User: What surface of the target does this nanobody cover? The target is a DinB family protein from Acidobacteriota.

Target sequence: MAADYFVCRLSAEILAAVGDRYSSAMNKTLRRLDSIHSKLVDTITPIEDSLFSRSPADEEWSIAEIVHHLYLVEERVIKELETELAKPPRSISFLRKFIPTSIVASRLLRVKAPKGVNPLNPPARAEIIANYAAVRLRLKELCSTHGGNRLKKVIFKHPFLGQIDGTATISFIGYHELRHYKQIREVIKKLGM

Starting nanobody: QVQLQESGGGLVQAGGSLRLSCAASGRASRNANMGWFRQAPGKEREFVAAVIWEFGITYNADSVKGRFTISRDNAKNTVSLQMNSLKPEDTAVYYCAADFGLFFREEDFDYWGQGTQVTVSS

The two are predicted to dock like this:
């Protein structure tokens, strides 16, 4: 089984390479993300094209739109991580803990572009599924290249979350997927599948 | 295409209250994050409050914390802004806005209403 195979691959050679870029916490995070991702893919794979694109109501997303949204969000997170990884490492300072997020977020770049996270024109089912799989591979490659310790030194400033690090952003992808997995199951039920 | 229609603006005396409402309709509108922005004459548009569809999280700009409350009625597909303890500096055109992302900034909103005037007299 995959779990038995994974345990067998945690041989002395793999454990000896643990001084590498991966932390134990990052490995657990990536395994959780893969578990959620696999459940979602297994759930949507048997759904026919016509039902995949069907909205339960005009005001609600179809499964196609939900999965396309997941891809767009993960792609945006990856791009933002790559941008911050090109800068010197940073850490949350004691003084910055007391700066209100509204002050930090004010006067940011004023770009009004309907970019990347609007799911209303998804491509065909096959492309959606391929994009969703490919973006996860990009995330895992980014984590492998930089490692958890380096990702902790990437800092995002969020209007309501304050300062969050790159590893927290990766964990958020998993919670976001889990929420939408539940939404997909609701859509399946509404469509009588 | 999300369509947004504001209502509830008007003239109110300082210290008073007003409730704005924004009705959302159109494709996927129930899955949109929604928020309020305002623009006073001669000033840049500024964020007021938002509700994130993904988790039901709400937040307010510091300038209105404790005075304004955003809420969402899923059954009516509306978002409301309860404005209490109004001040003359709250005078502005208030816009309802919507977007579908999680990592939005004030400038990331894709869909906008036409705005409703709120005037607070001293």
């Amino acid at each position: 089984m995959a779990a038995d195979y994974f345990v067998c691959r945690l041989s002395a050679e793999i454990l000896a390479a643990v001084g590498d870029r991966y932390s134990s916490a990052m490995n657990k995070t990536l395994r959780r993300l893969d578990s959620i991702h696999s459940k979602l893919v297994d759930t949507i794979t048997p759904i026919e094209d016509s039902l995949f694109s069907r909205s339960p109501a005009d005001e609600e997303w179809s499964i196609a739109e939900i999965v396309h949204h997941l891809y767009l969000v993960e792609e945006r997170v990856i791009k933002e991580l790559e941008t911050e990884l090109a800068k010197p490492p940073r850490s949350i300072s004691f003084l910055r803990k007391f700066i209100p997020t509204s002050i930090v977020a004010s006067r940011l770049l004023r770009v009004k572009a309907p970019k990347g996270v609007n799911p209303l024109n998804p491509p065909a089912r096959a492309e959606i599924i391929a994009n969703y799989a490919a973006v996860r591979l990009r995330l895992k490659e980014l984590c492998s290249t930089h490692g958890g310790n380096r990702l902790k030194k990437v800092i995002f400033k969020h209007p309501f979350l304050g300062q969050i690090d790159g590893t927290a952003t990766i964990s958020f992808i998993g919670y976001h997927e889990l929420r939408h997995y539940k939404q997909i199951r609701e859509v399946i039920k509404k469509l009588g599948m | 295409q999300v369509q947004l229609q504001e209502s509830g603006g008007g003239l109110v005396q300082a210290g008073g209250s007003l409730r704005l409402s924004c009705a959302a309709s159109g494709r996927a509108s129930r899955n949109a994050n929604m928020g309020w922005f305002r623009q006073a004459p001669g000033k840049e548009r500024e964020f007021v409050a938002a509700v994130i569809w993904e988790f039901g999280i709400t937040y307010n700009a510091d300038s209105v914390k404790g005075r304004f409350t955003i809420s969402r009625d899923n059954a009516k597909n509306t978002v409301s802004l309860q404005m209490n303890s109004l001040k003359p500096e709250d005078t502005a055109v208030y816009y309802c806005a919507a977007d579908f992302g999680l990592f939005f900034r004030e400038e990331d909103f894709d869909y906008w209403g036409q705005g409703t005037q709120v005037t607070v007299s001293s």

Reply: It covers a patch of helices and loops. On the target, an acidic loop runs from Asp58 to Glu60 beside Trp61, a helical face carries Arg76, Phe172 and Arg179, and further loops present Asn118 and Phe160. Both chains are numbered sequentially, without an antibody numbering scheme. All structures and binding outcomes here are predicted from modeled complexes, not measured.

User: What does R27N in CDR1 do?

Reply: Predicted affinity falls sharply. The binder's Arg27 forms a salt bridge with the target's Glu65 and hydrogen bonds to Ser55 and the backbone of Asp58 and Glu60. The mutant has no reliable pose, but short, neutral asparagine probably cannot serve this acidic site.

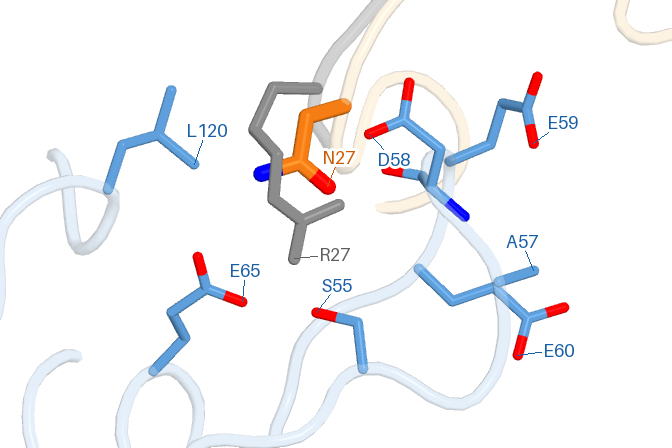
R27N overlaid on the parent pose near Ser55, Asp58 and Glu65, with the old side chain gray, the new one orange and target residues blue. Dashes in these pictures mark polar contacts in a single prediction; the text goes by what most predictions agree on, which may be fewer bonds.

User: And F100R in CDR3?

Reply: This mutant is far less likely to bind, by the model, and cannot be placed with confidence. The binder's Phe100 rests against the target's Trp61, Asn118, Pro119 and Leu120. A charged arginine presumably suits that largely nonpolar surface poorly.

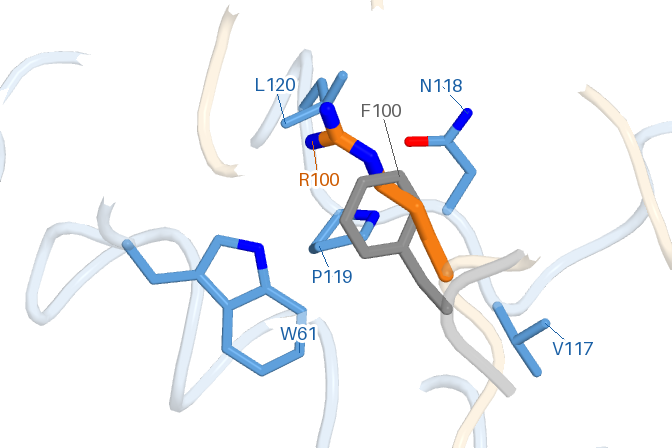
F100R overlaid on the parent pose near the target's Trp61, Pro119 and Leu120.

User: What about R30H in CDR1 with F55Y in CDR2?

Reply: Together they bring a steep fall in predicted affinity. In the parent sequence, Arg30 pairs with the target's Glu60, while Phe55 lies against the target's Phe172 and Arg179. One mutation removes most of a positive charge and the other adds a hydroxyl, but the pose is uncertain and neither can be singled out.

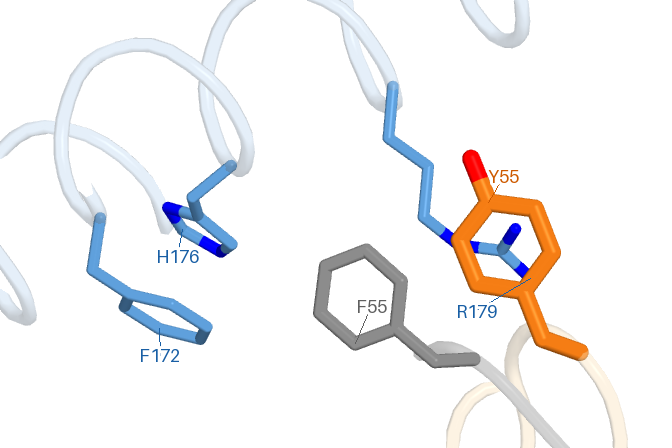
F55Y overlaid on the parent pose near the target's Phe172, His176 and Arg179.

User: How does R30Q fare?

Reply: Predicted affinity falls, and no dependable pose emerges. Glutamine can form hydrogen bonds but cannot reproduce the salt bridge to the target's Glu60, which may contribute.

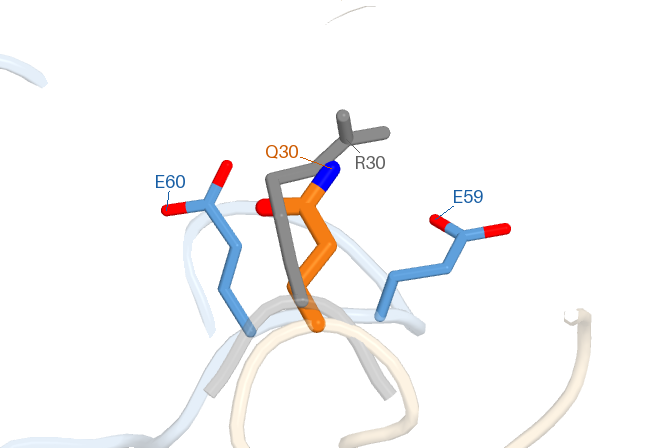
R30Q beside the target's Glu59 and Glu60.

User: And R30H paired with L102G in CDR3?

Reply: Predicted affinity is essentially unchanged. The pose shifts, and the binder's His30 keeps the packing and backbone hydrogen bond with the target's Glu59 while losing Glu60. The binder's Gly102 gives up leucine's contacts with the target's Val73 and Phe172. So neither the salt bridge nor the leucine is indispensable in this combination, though the contacts do not show what compensates.

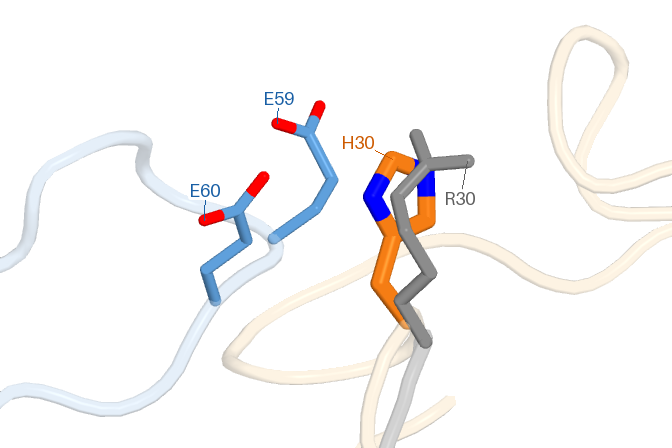
R30H beside the target's Glu59 and Glu60.

User: What happens with R30S?

Reply: The model rates it less likely to bind and leaves its placement uncertain. Serine, like glutamine, lacks the charge to pair with the target's Glu60. Since histidine is tolerated alongside L102G, however, charge may be only part of the explanation, and packing on the target's Glu59 could also matter.

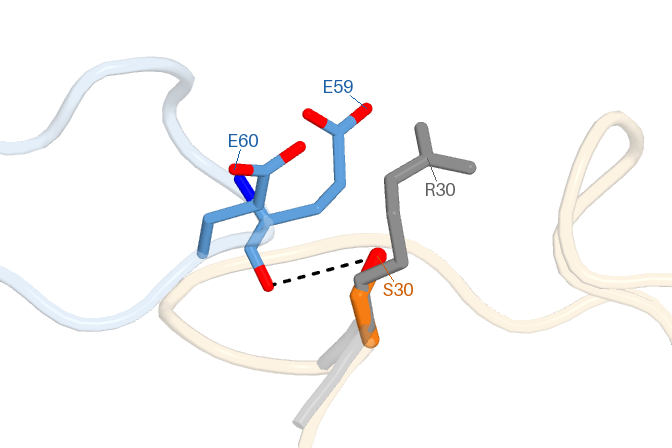
R30S beside the target's Glu59 and Glu60.

User: What does Y59G in CDR2 do?

Reply: Predicted affinity rises, making this the new parent sequence. The binder's Tyr59 lies against the target's Pro159 and Phe160, whereas glycine only grazes Phe160. Elsewhere, the binder's Ala50 now meets that phenylalanine, its Phe55 reaches the target's His176, and its Phe100 backbone hydrogen bonds to the target's His69. Removing the bulky ring may let the neighboring residues settle closer.

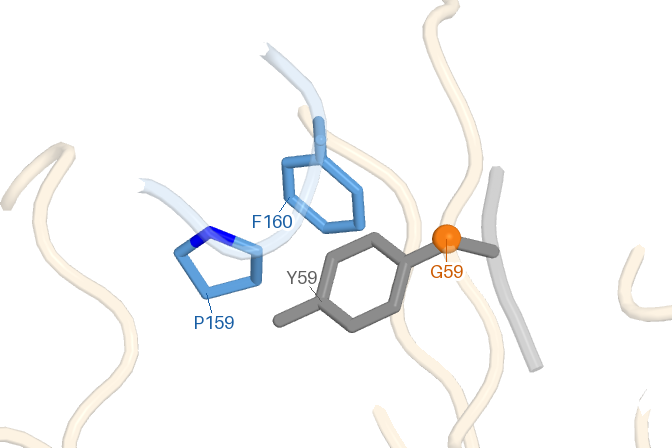
Y59G beside the target's Pro159 and Phe160.

User: From that parent, what about F55M?

Reply: It is less likely to bind, by the model. The binder's Phe55 contacts the target's Phe172, Tyr175, His176 and Arg179, and methionine retains only Phe172. The backbone bond to the target's His69 also disappears. A flat ring probably fits among these aromatic residues better than a flexible chain does.

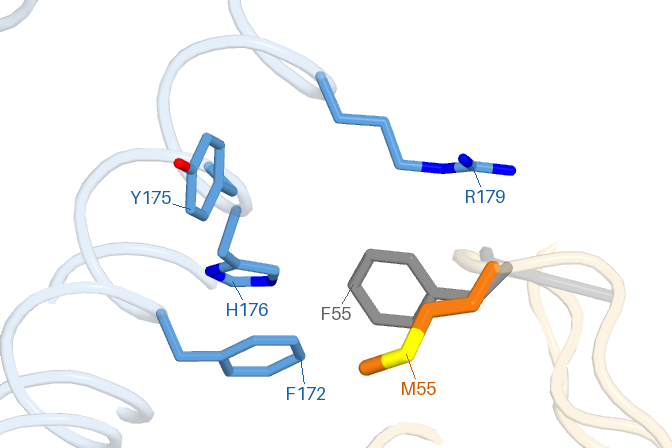
F55M among the target's Phe172, Tyr175, His176 and Arg179.

User: And D108W in CDR3?

Reply: The predicted loss of affinity is large. The binder's Asp108 forms a salt bridge with the target's Arg76, while tryptophan merely lies against Arg76 and Pro114. The pose moves, gaining some packing but losing contacts with the target's His69, His176 and His180. The new packing seems a poor exchange for the charge pair and the earlier fit.

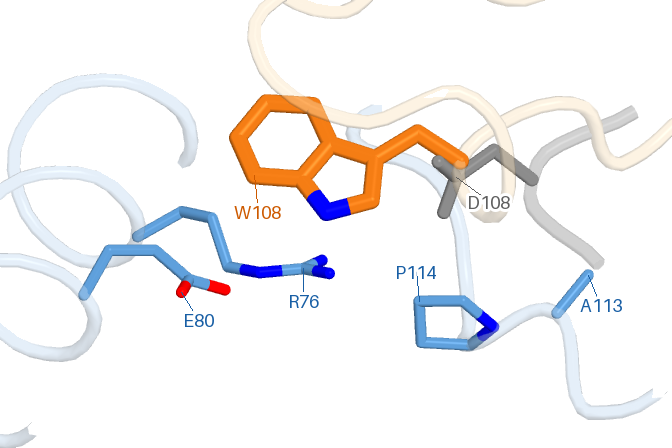
D108W near the target's Arg76, Glu80 and Pro114.

User: How about F55A together with D108E?

Reply: Predicted affinity drops. The binder's Ala55 only brushes the target's Arg179, giving up the aromatic packing. The binder's Glu108 keeps its negative charge yet loses the salt bridge to the target's Arg76, suggesting that side-chain length matters too. Contacts with the target's Asn118 and Leu120 also go. Either mutation could account for the drop.

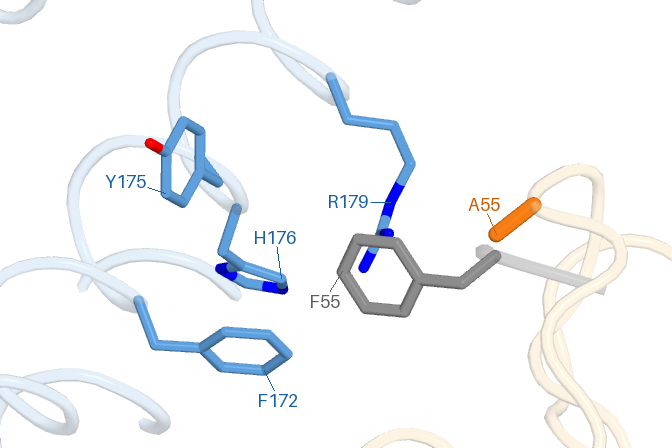
F55A near the target's Phe172, Tyr175, His176 and Arg179.

User: What do N31K in CDR1 and L102H in CDR3 do?

Reply: By the model, binding becomes much less likely, with no trustworthy pose. The binder's Asn31 lies against the target's Trp61 and hydrogen bonds to its backbone, while the binder's Leu102 meets the target's Val73, Phe172 and His176. Lysine may be too long, or histidine too polar, but their effects cannot be separated.

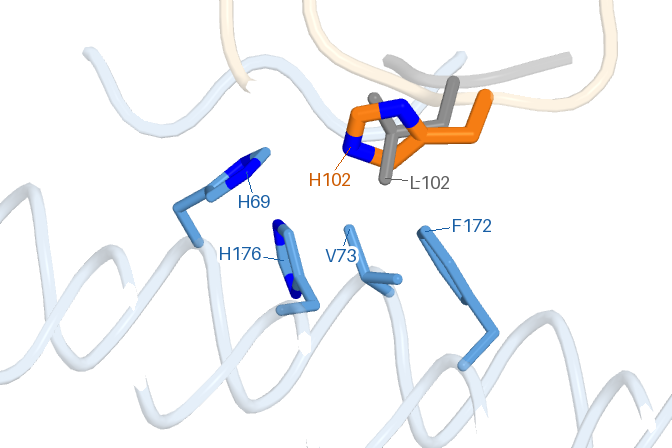
L102H near the target's Val73, Phe172 and His176.

User: And G26A with A28E, both in CDR1?

Reply: Predicted affinity falls a long way. The binder's Gly26 skims the target's Asp58 and Glu59, and the binder's Ala28 makes a backbone hydrogen bond with Asp58. A glutamate here could be repelled by the acidic loop, and losing glycine could restrict the backbone. Without a reliable pose, both remain conjecture.

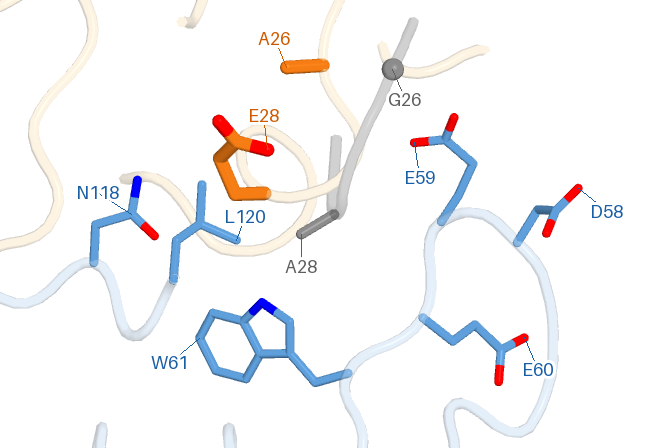
G26A and A28E near the target's Asp58, Glu59 and Glu60.

User: What about E54L in CDR2?

Reply: This mutant is more likely to bind, by the model, and becomes the parent sequence. The binder's Glu54 hydrogen bonds to the target's His69, His176 and His180. Leucine gives up those bonds, keeps the backbone bond to the target's Arg179, and packs against Arg179 and His180. Burying a carboxylate means stripping away its water, and that may cost more than the histidine bonds repay.

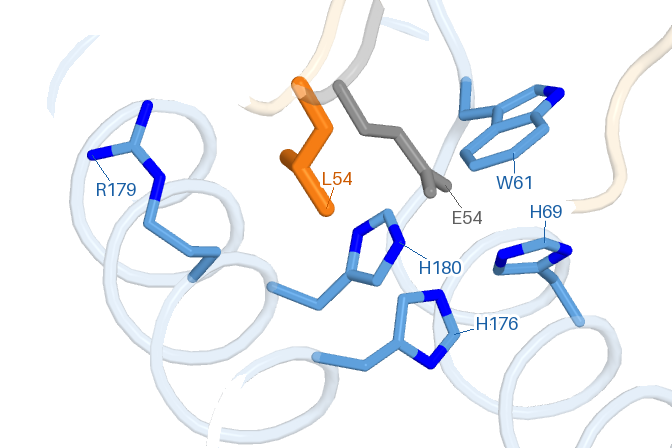
E54L among the target's His69, His176, Arg179 and His180.

User: How do T58S in CDR2 and G101K in CDR3 fare?

Reply: They cut predicted affinity severely. The binder's Thr58 has only a glancing contact with the target's Phe160, which serine loses. The binder's Gly101 lies close to the target's His69 and Val117, whereas lysine grazes the target's Arg76 and Lys115, both positive. The pose shifts, and the binder's Phe47 leaves the target's Pro159. Crowding or repulsion from lysine is plausible, though the serine may contribute.

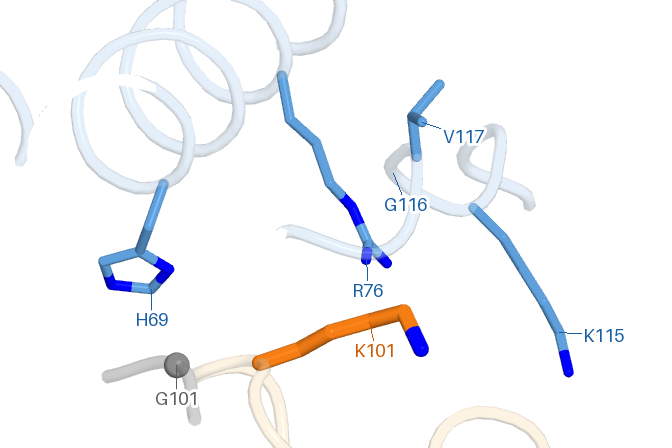
G101K near the target's His69, Arg76, Lys115 and Val117.

User: And A50R in CDR2?

Reply: Binding is less likely, according to the model. The binder's Ala50 sits against the target's Phe160, but arginine makes only faint contact with His158. The binder's Phe47, Leu102 and Phe104 also lose contacts with that target loop. A long, charged side chain probably disturbs the close fit there.

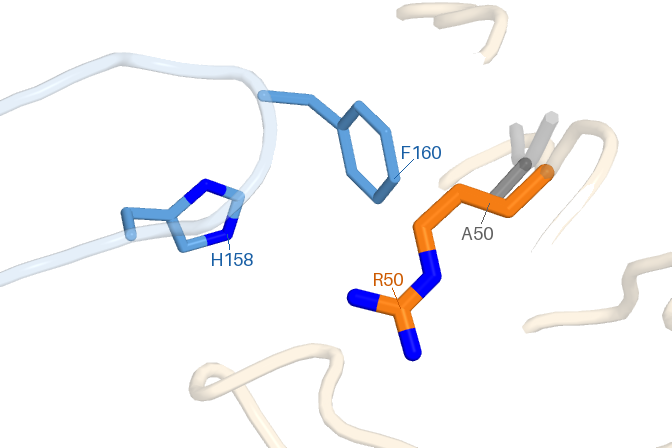
A50R beside the target's His158 and Phe160.

User: What happens with R27K and A28G in CDR1?

Reply: Predicted affinity goes up, and both mutations pass into the parent sequence. The binder's Lys27 keeps arginine's links to the target's Ser55 and Glu65 and now packs along Glu59, Glu60 and Trp61. The pose shifts, so the binder's Gly26 and Gly28 take over backbone bonding to the target's Glu59 from the binder's Ser29 and Arg30. The binder's Trp53 also gains packing on the target's Arg179 and His180. Retained charge and a more flexible loop may work together, but neither mutation is tested alone.

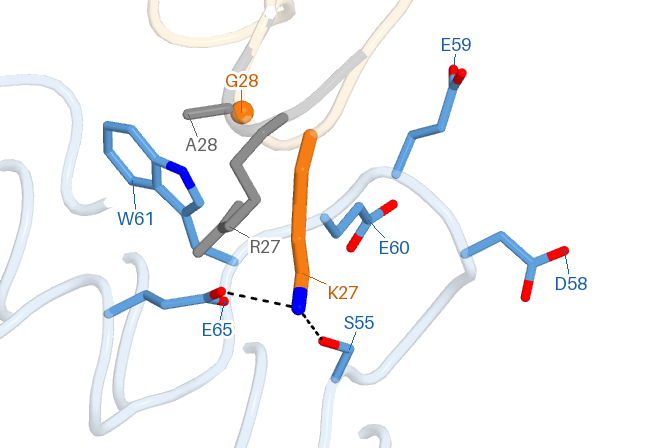
R27K and A28G, with the old binder overlaid on the new pose, near the target's Ser55, Glu59, Trp61 and Glu65.

User: What does F104M in CDR3 do?

Reply: Predicted affinity holds about steady, so the parent sequence stays. The binder's Phe104 touches the target's His158 and Pro159. Methionine keeps Pro159, while the binder's Ile52 picks up His158. Another nonpolar side chain appears to serve about as well as the ring.

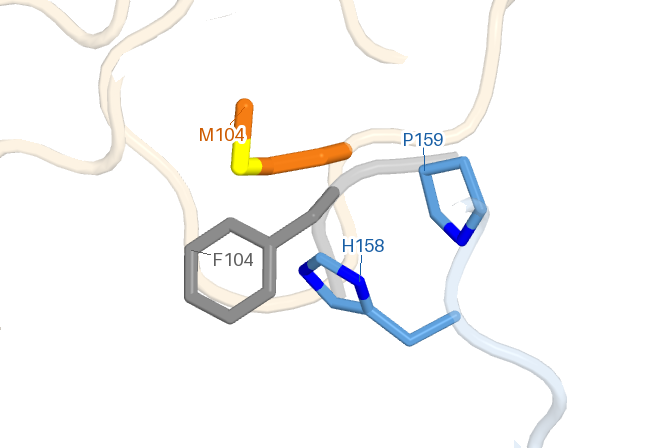
F104M beside the target's His158 and Pro159.

User: And L102F combined with F104M?

Reply: The model finds it about as likely to bind as the parent sequence, which is retained. The binder's Phe102 keeps leucine's contacts with the target's Val73, Phe172, Ile173 and His176 and adds Val77, while the binder's Met104 touches the target's His158 and Pro159. Since F104M alone is also neutral, the larger side chain at 102 seems to fit without adding a benefit.

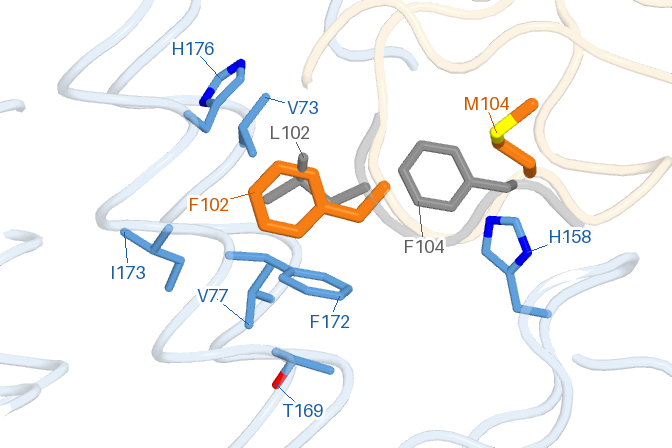
L102F and F104M near the target's Val73, Val77, His158 and Phe172.

User: Which design is best overall?

Reply: The one carrying R27K, A28G, E54L and Y59G. It has a confidently modeled interface and is far more likely to bind than the starting nanobody, by the model.

Final sequence: QVQLQESGGGLVQAGGSLRLSCAASGKGSRNANMGWFRQAPGKEREFVAAVIWLFGITGNADSVKGRFTISRDNAKNTVSLQMNSLKPEDTAVYYCAADFGLFFREEDFDYWGQGTQVTVSS

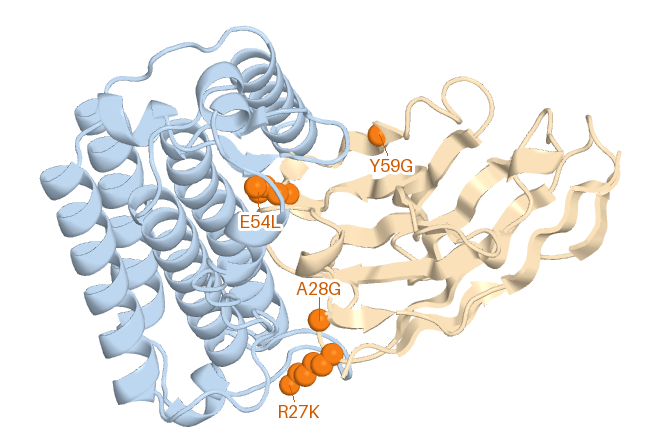
The whole final complex, with the target pale blue, the binder pale orange and side chains that differ from the start as orange spheres.

User: So what does this target want from a binder?

Reply: At the target's acidic loop, the predictions favor a long, positive side chain at binder position 27 to reach Glu65, with flexible glycines on either side bonding to the Glu59 backbone. Near the target's Arg76, they favor a short aspartate at binder position 108.

Much of the remaining interface is packing. The predictions favor the binder's Leu54 against the target's Arg179, its Phe55 against the target's Phe172, and its Phe100 against the target's Trp61. Binder positions 102 and 104 accept more than one nonpolar side chain. Around the target's Phe160, small residues do better at binder positions 50 and 59.

On the binder, the substitutions to avoid are asparagine at 27, arginine at 50 or 100, methionine at 55 and tryptophan at 108. Glutamine and serine at 30 also lower predicted affinity, at least in the starting pose. Glutamate at 28 and lysine at 101 put like charges near the target's own and deserve caution, although each appears only alongside another mutation.